Interviewer: What is the target, and where does the binder sit?

Designer: It is a chordate Talin-2-like protein, possibly a single domain. The site is a helical surface of small and nonpolar side chains bordered by charged ones. All structures and binding outcomes here are computed, not measured.

Interviewer: The target sequence is: MVTNVTSLLKTVKTVEDEAARGTRALEATIEAIKQEMRILSSMDPPEKRLPPEDLIRSTKPVTLLTAKAVAAGTSCRQDDIIAVANMSRKSVGDLIVTCKASAFGAESRETTERAMEVGRNTVAMYVELLVHVLSILQKPTHEGKQKLAHFSKRVATAVAELVQTAEAIK

The starting design, an 85-residue minibinder with two helices, is: DDEEEEELTRKITRKALKFFEYAIEFQIAKERLERAKENGGEGEKELLEILKERYEEKKREFERAMEIYDRLLELYDRKKKKKRQ

Structure prediction before any mutation:
Amino acid sequence: MVTNVTSLLKTVKTVEDEAARGTRALEATIEAIKQEMRILSSMDPPEKRLPPEDLIRSTKPVTLLTAKAVAAGTSCRQDDIIAVANMSRKSVGDLIVTCKASAFGAESRETTERAMEVGRNTVAMYVELLVHVLSILQKPTHEGKQKLAHFSKRVATAVAELVQTAEAIK
Amino acid sequence: DDEEEEELTRKITRKALKFFEYAIEFQIAKERLERAKENGGEGEKELLEILKERYEEKKREFERAMEIYDRLLELYDRKKKKKRQ
Repeated sequence: MVTNVTSLLKTVKTVEDEAARGTRALEATIEAIKQEMRILSSMDPPEKRLPPEDLIRSTKPVTLLTAKAVAAGTSCRQDDIIAVANMSRKSVGDLIVTCKASAFGAESRETTERAMEVGRNTVAMYVELLVHVLSILQKPTHEGKQKLAHFSKRVATAVAELVQTAEAIK
Repeated sequence: DDEEEEELTRKITRKALKFFEYAIEFQIAKERLERAKENGGEGEKELLEILKERYEEKKREFERAMEIYDRLLELYDRKKKKKRQ
């Protein structure tokens, strides 16, 4: 039996599966973060309260991940993309939960709502960065990779605003 | 006291932006070096040395920025802890 065509088709499928692993991981992560950030749109109380310094601390992993996401979008290496996706789920999830827990420590409902609004925007800017990385994986272009700096700057600006908002909590 | 906390928060904000900038530049320099090593042509030895030097420069800048930021976060934490007592 001559299996050269079958072996070639099997090799092509393996290459396609590996190229798609990063895309699938990133898509799943984006969707999971979008679902989790909904808690920042609800006035349901958190399970516990946390001080605003915890919220500020929770932004550091997001800063490091933003840099890693830019590098992953530049390299398009599947392992880098998968690592960014997995770490994003944890670090952004921690920020979401901490943001809500800290916001409910505020003395006024207005400050609580503002803190959650700024937290939602920070998460949204990070999601937009990941969506842009996804678009680069689907159609790599020099112009697309150049825009990584723009998206990363929007995350940085949002984080800076969140730090200032955390100070207003107490 | 409140004025000191506001000034500390403004300092943290400024250093967070610098931390972002240096973190991104370091990761890009790291990726360029790793890419050049994989492409490894002997005709690229001068480029490889330039990229190694830039990687080390950005690494030092990033580590210093992170240290400064971590110290500010620690100072903020101590002030808040003391105020609660």

What does mutating the binder with T13V + Y69L do?

Designer: Thr13, on the binder's first helix, rests against target Ala160; Tyr69, on the second, grazes Ile56 and Thr59. The variant ranks far lower, so the start remains our baseline, the best design so far. Val13 adds target Val163 and Gln164, but Leu69 finds no steady partner. Losing the aromatic ring may hurt, though neither mutation is isolated.

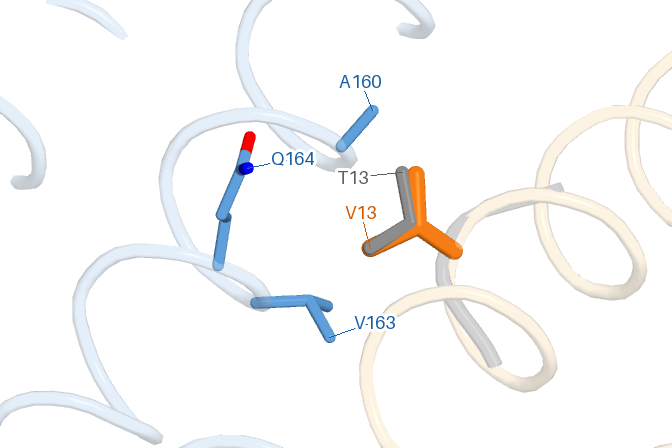
T13V beside target Ala160, Val163 and Gln164, with the old side chain gray, the new one orange and target residues blue. Dashes in these pictures mark polar contacts in a single prediction; some don't hold up in repeat predictions, and the text doesn't count them.

Interviewer: And T13R + F20I + E31Q?

Designer: Along the first helix, Thr13 touches target Ala160, Phe20 spans Thr63, Thr66, Val155, Ala156 and Val159, and Glu31 meets Ser75 near Asp80. Predicted affinity is much lower. Arg13 keeps Ala160, and Gln31 hydrogen-bonds to Asp80 and the Ala71 backbone. Ile20 reaches only Thr63, Thr66 and Ala67, so losing the target helix around Ala156 may contribute.

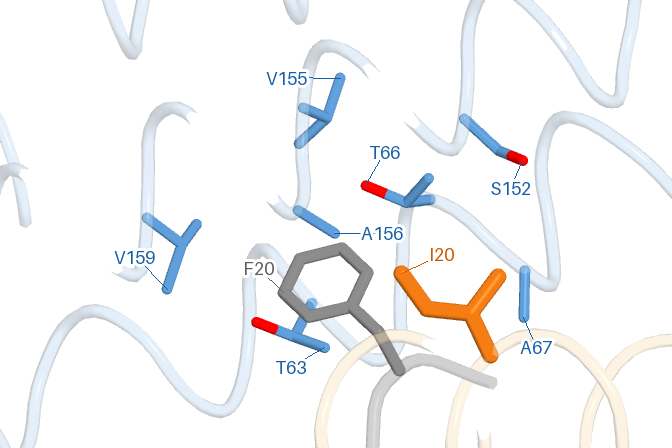
F20I with target Thr63, Thr66, Ala67, Ser152, Val155, Ala156 and Val159.

Interviewer: What about R35V + Y76W?

Designer: Binder Arg35 hydrogen-bonds to the target's Ser75 backbone, and second-helix Tyr76 lies against Glu53 and Ile56. The pair is computed to be unfavorable. Trp76 adds target Pro52 and Glu167, while Val35 has no lasting contact. Perhaps the broader ring cannot repay the lost hydrogen bond.

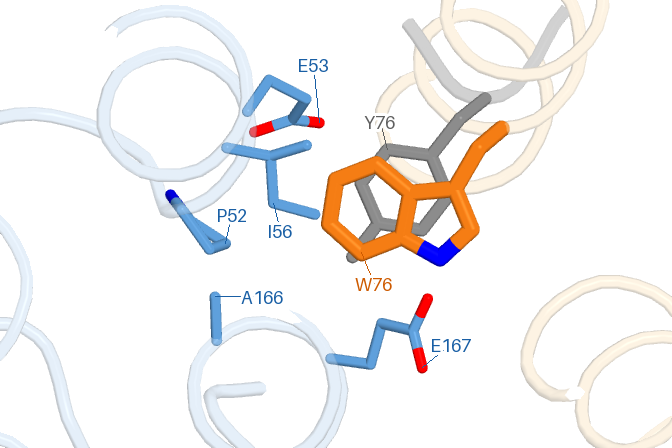
Y76W with target Pro52, Glu53, Ile56, Ala166 and Glu167.

Interviewer: How does T13R + A23N + I28N fare?

Designer: On the first helix, Thr13 touches target Ala160, Ala23 brushes Ala67, and Ile28 meets Val70. This variant ranks higher and becomes the baseline. The binder shifts: Arg13 lies across Ala160, Val163 and Gln164, Asn23 hydrogen-bonds to the Ala67 backbone, and Asn28 disengages. Arginine's reach and asparagine's amide plausibly suit a surface of small residues, though T13R also appears in an earlier, lower-ranked combination.

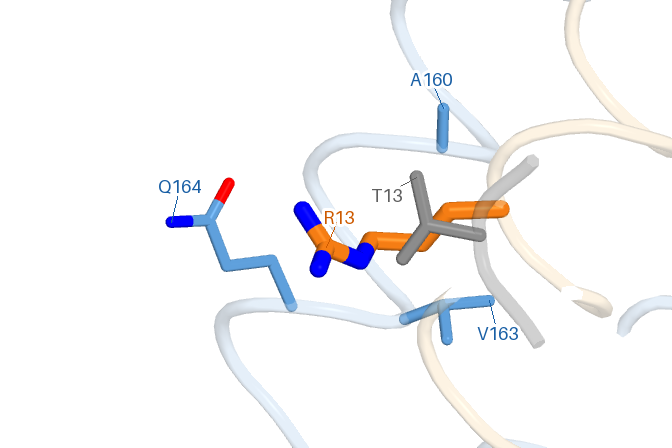
T13R with target Ala160, Val163 and Gln164.

Interviewer: What happens with E31L + D70E + D77K?

Designer: Binder Glu31 skims target Thr74, while Asp70 and Asp77 form salt bridges with Lys60 and Arg57. The combination is computed to be strongly unfavorable, and the binder cannot be placed reliably. Lysine facing the positive Arg57 could turn attraction into repulsion, but that is inference.

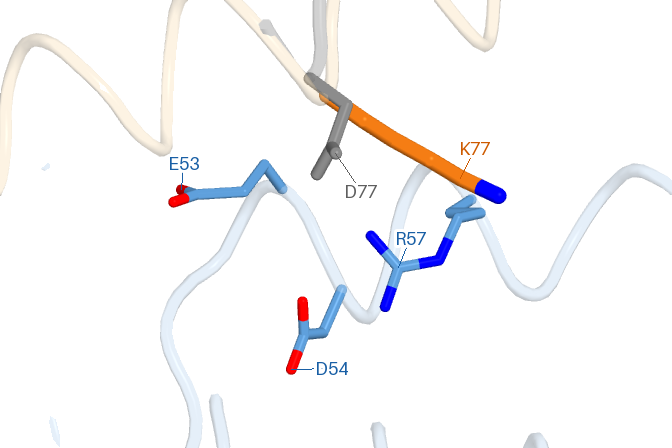
D77K, laid onto the earlier design's pose, with target Glu53, Asp54 and Arg57.

Interviewer: And L73V + K80Y?

Designer: On the second helix, Leu73 contacts target Ile56 and Lys60, and Lys80 contacts Glu53. The ranking is about the same, so the baseline stays. Val73 keeps only Lys60, and Tyr80 hardly reaches Glu53. A new salt bridge from binder Glu5 to target Lys170 may offset the thinner packing.

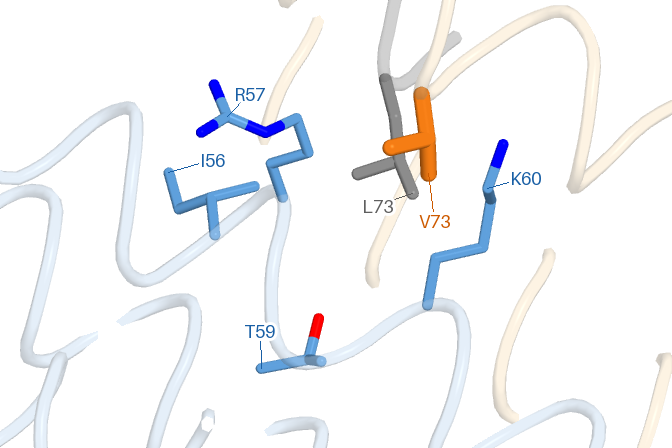
L73V with target Ile56, Arg57, Thr59 and Lys60.

Interviewer: What about T9Q + F19L?

Designer: Early in the first helix, Thr9 hydrogen-bonds to target Glu167, and Phe19 leans on Thr63. Predicted affinity is far lower, with no dependable binding arrangement. Glutamine may be too long for that bond, or leucine a poor substitute for the ring; this variant cannot say which.

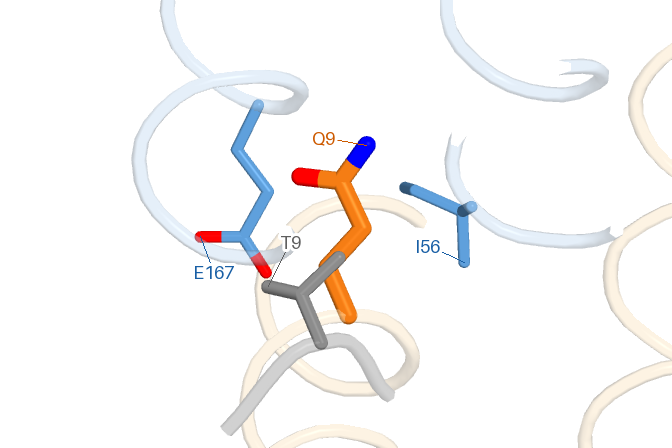
T9Q with target Ile56 and Glu167.

Interviewer: How about F20I + R35K?

Designer: Binder Phe20 now sits against target Ser152, Lys153 and Ala156, and Arg35 has no steady partner. The pair is computed to be favorable and carries forward. Lys35 stays unengaged, while Ile20 bridges two target helices through Thr66, Ala67, Ser152 and Ala156. Binder Phe19 also gains target Leu64. Compact, branched isoleucine seems to suit the shifted pose, whereas in the earlier F20I variant it reaches only one helix.

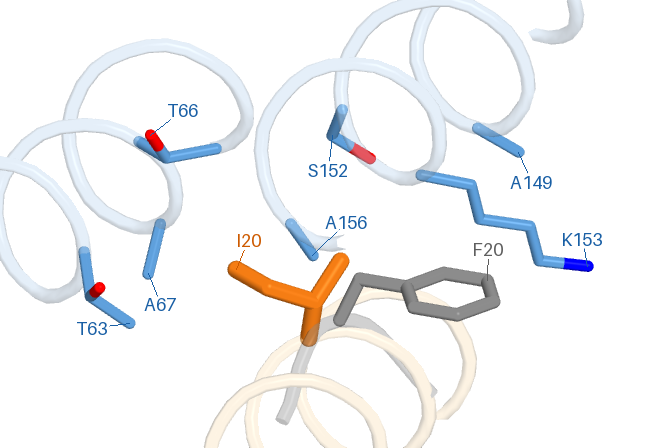
F20I with target Thr63, Thr66, Ala67, Ala149, Ser152, Lys153 and Ala156.

Interviewer: And I20Y + Y76K + D77Q?

Designer: Binder Ile20 spans those helices, Tyr76 covers target Glu53 and Ile56, and Asp77 pairs with Arg57. The variant ranks far lower. The binder docks differently, with Tyr20 hydrogen-bonding to Thr59 and the Lys60 backbone, and neither Lys76 nor Gln77 holding a contact. Added bulk and lost second-helix anchors could both matter.

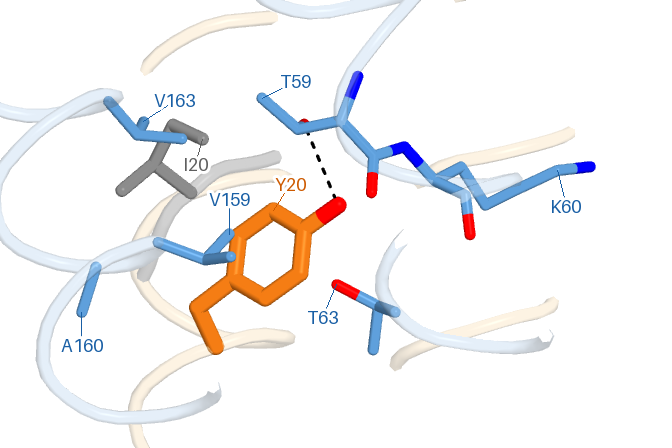
I20Y, with the old binder laid onto the new pose, beside target Thr59, Lys60, Thr63, Val159, Ala160 and Val163.

Interviewer: What does A16I + L73H do?

Designer: First-helix Ala16 only grazes target Thr63 and Ala156, and Leu73 touches Lys60. Predicted affinity is higher, making this the baseline. Ile16 settles against Ala156, Val159 and Ala160, His73 reaches both Ile56 and Lys60, and binder Lys80 gains a salt bridge to Glu53. Isoleucine probably fills nonpolar space that alanine leaves empty, though histidine may share the credit.

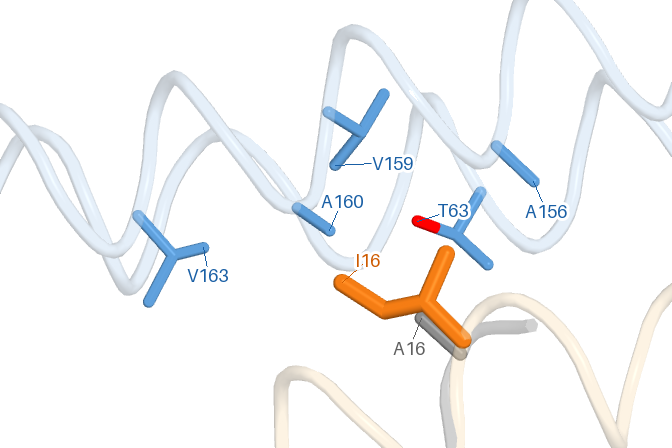
A16I with target Thr63, Ala156, Val159, Ala160 and Val163.

Interviewer: And N23S + Y69F?

Designer: Binder Asn23 bonds to the target's Ala67 backbone; Tyr69 lies over Lys60, Thr63 and Leu64, hydrogen-bonding to Thr63. The change is computed to be roughly neutral and is not kept. Ser23 still touches Ala67 and Phe69 touches Thr63, but both hydrogen bonds disappear, suggesting neither is essential here.

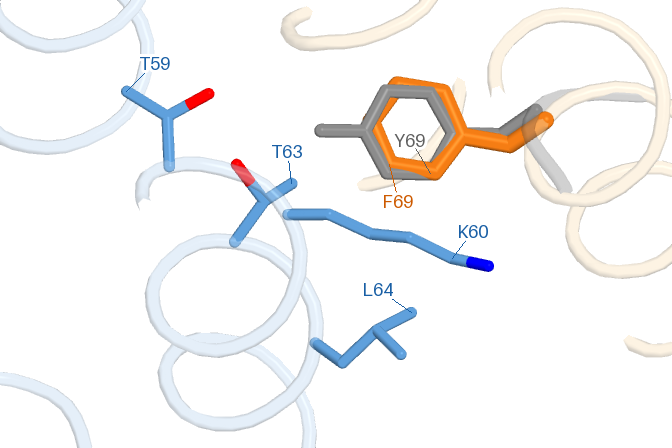
Y69F with target Thr59, Lys60, Thr63 and Leu64.

Interviewer: What about K18E + K80I?

Designer: First-helix Lys18 has no regular partner, while Lys80 pairs with target Glu53. Predicted affinity hardly moves, and the baseline stands. Glu18 stays free, and Ile80 touches Glu53 without the charge attraction. Binder Arg84 loses its bridge to Glu53, but binder Lys83 forms one, possibly compensating.

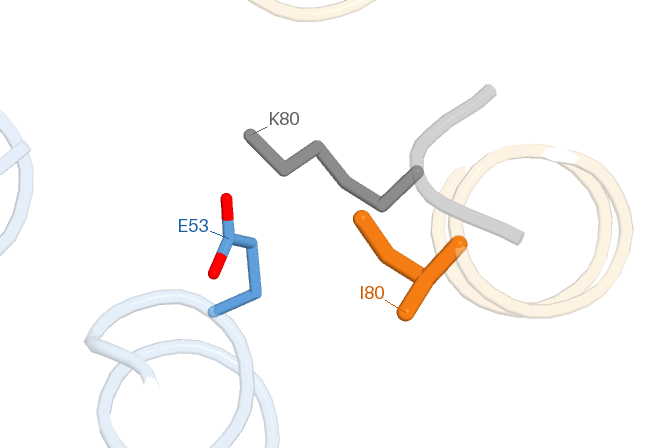
K80I with target Glu53.

Interviewer: How does E5A + E31V + K80I compare?

Designer: Binder Glu5 is unengaged, Glu31 touches target Thr74 and pairs with Lys145, and Lys80 pairs with Glu53. It ranks about level and is set aside. Ala5 remains free, Val31 brushes Thr74, and Ile80 rests on Glu53. The lost salt bridges may be worth little in water, or a new one from binder Arg84 to target Asp54 may compensate.

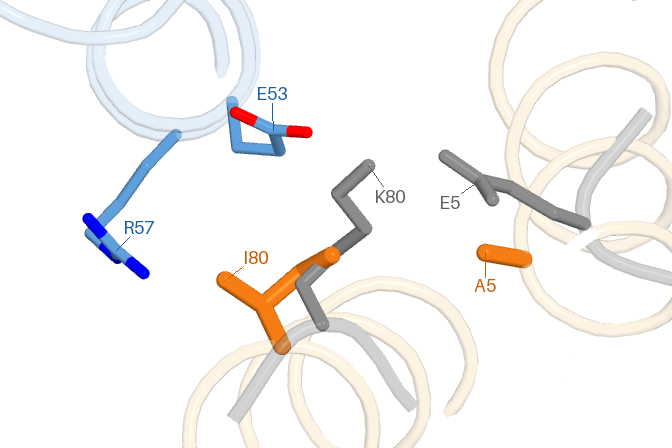
K80I and E5A with target Glu53 and Arg57.

Interviewer: And D2E + R84K?

Designer: At the binder's ends, Asp2 has no stable contact, and Arg84 pairs with target Glu53 near the like-charged Arg57. Predicted affinity is essentially unchanged, so neither mutation is kept. Glu2 is also free and Lys84 retains the bridge, as might be expected when charges are conserved.

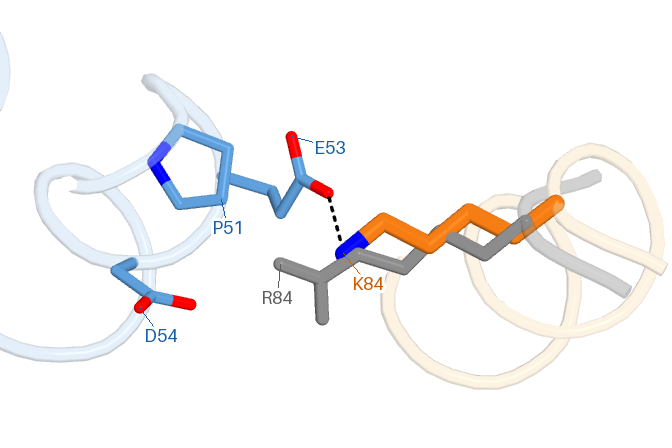
R84K with target Pro51, Glu53 and Asp54.

Interviewer: What about E25A + E31V?

Designer: First-helix Glu25 lacks a steady partner, while Glu31 meets target Thr74 and Lys145. This variant ranks alongside the baseline, which stays. Ala25 is unengaged, Val31 skims Thr74, and binder Ile16 adds target Thr63. The Lys145 salt bridge again appears dispensable.

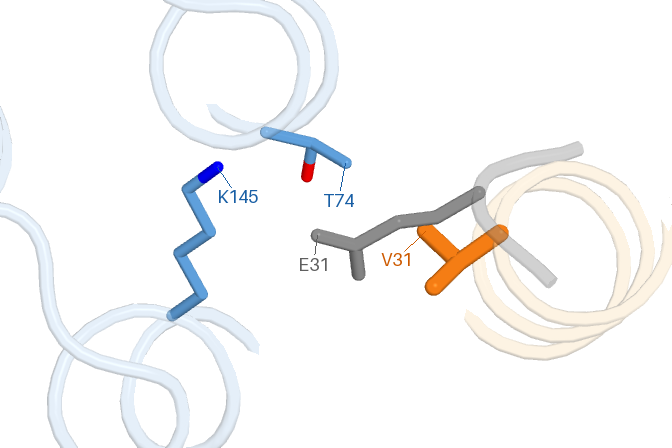
E31V with target Thr74 and Lys145.

Interviewer: Which design is best overall?

Designer: The one carrying T13R + A16I + F20I + A23N + I28N + R35K + L73H. It ranks far higher than the start, with a confidently predicted interface. Its sequence is: DDEEEEELTRKIRRKILKFIEYNIEFQNAKERLEKAKENGGEGEKELLEILKERYEEKKREFERAMEIYDRLHELYDRKKKKKRQ

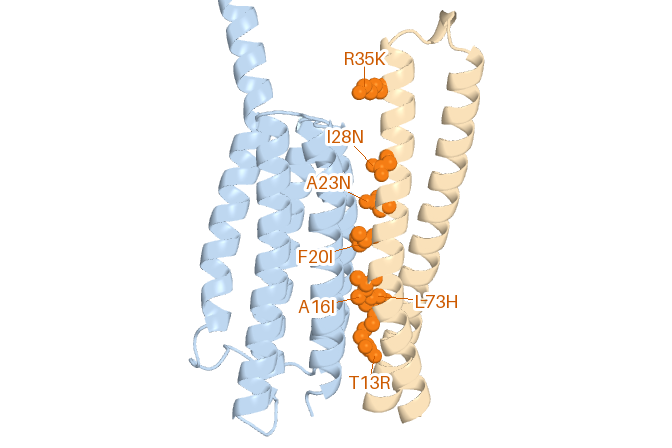
The final complex, with the target pale blue, the binder pale orange and side chains that differ from the start as orange spheres.

Interviewer: What does this target want from a binder?

Designer: The predictions favor branched nonpolar side chains at binder positions 16 and 20, fitted against the target's Ala67, Ala156 and Ala160. Around them, the favored first helix has a short hydrogen-bond donor at 9, a long arginine at 13, an aromatic ring at 19 and a small polar residue at 23.

On the second helix, they favor rings at 69, 73 and 76 along the target stretch from Glu53 to Leu64, and aspartates at 70 and 77 facing Lys60 and Arg57. The salt bridges from binder positions 31 and 80 look optional.

They disfavor combinations that put tyrosine at 20, remove the acid at 77, or replace the rings at 19, 69 or 76 with nonaromatic side chains. Because the mutations come in groups, each preference is an inference, and a side chain's value can depend on its neighbors and the pose.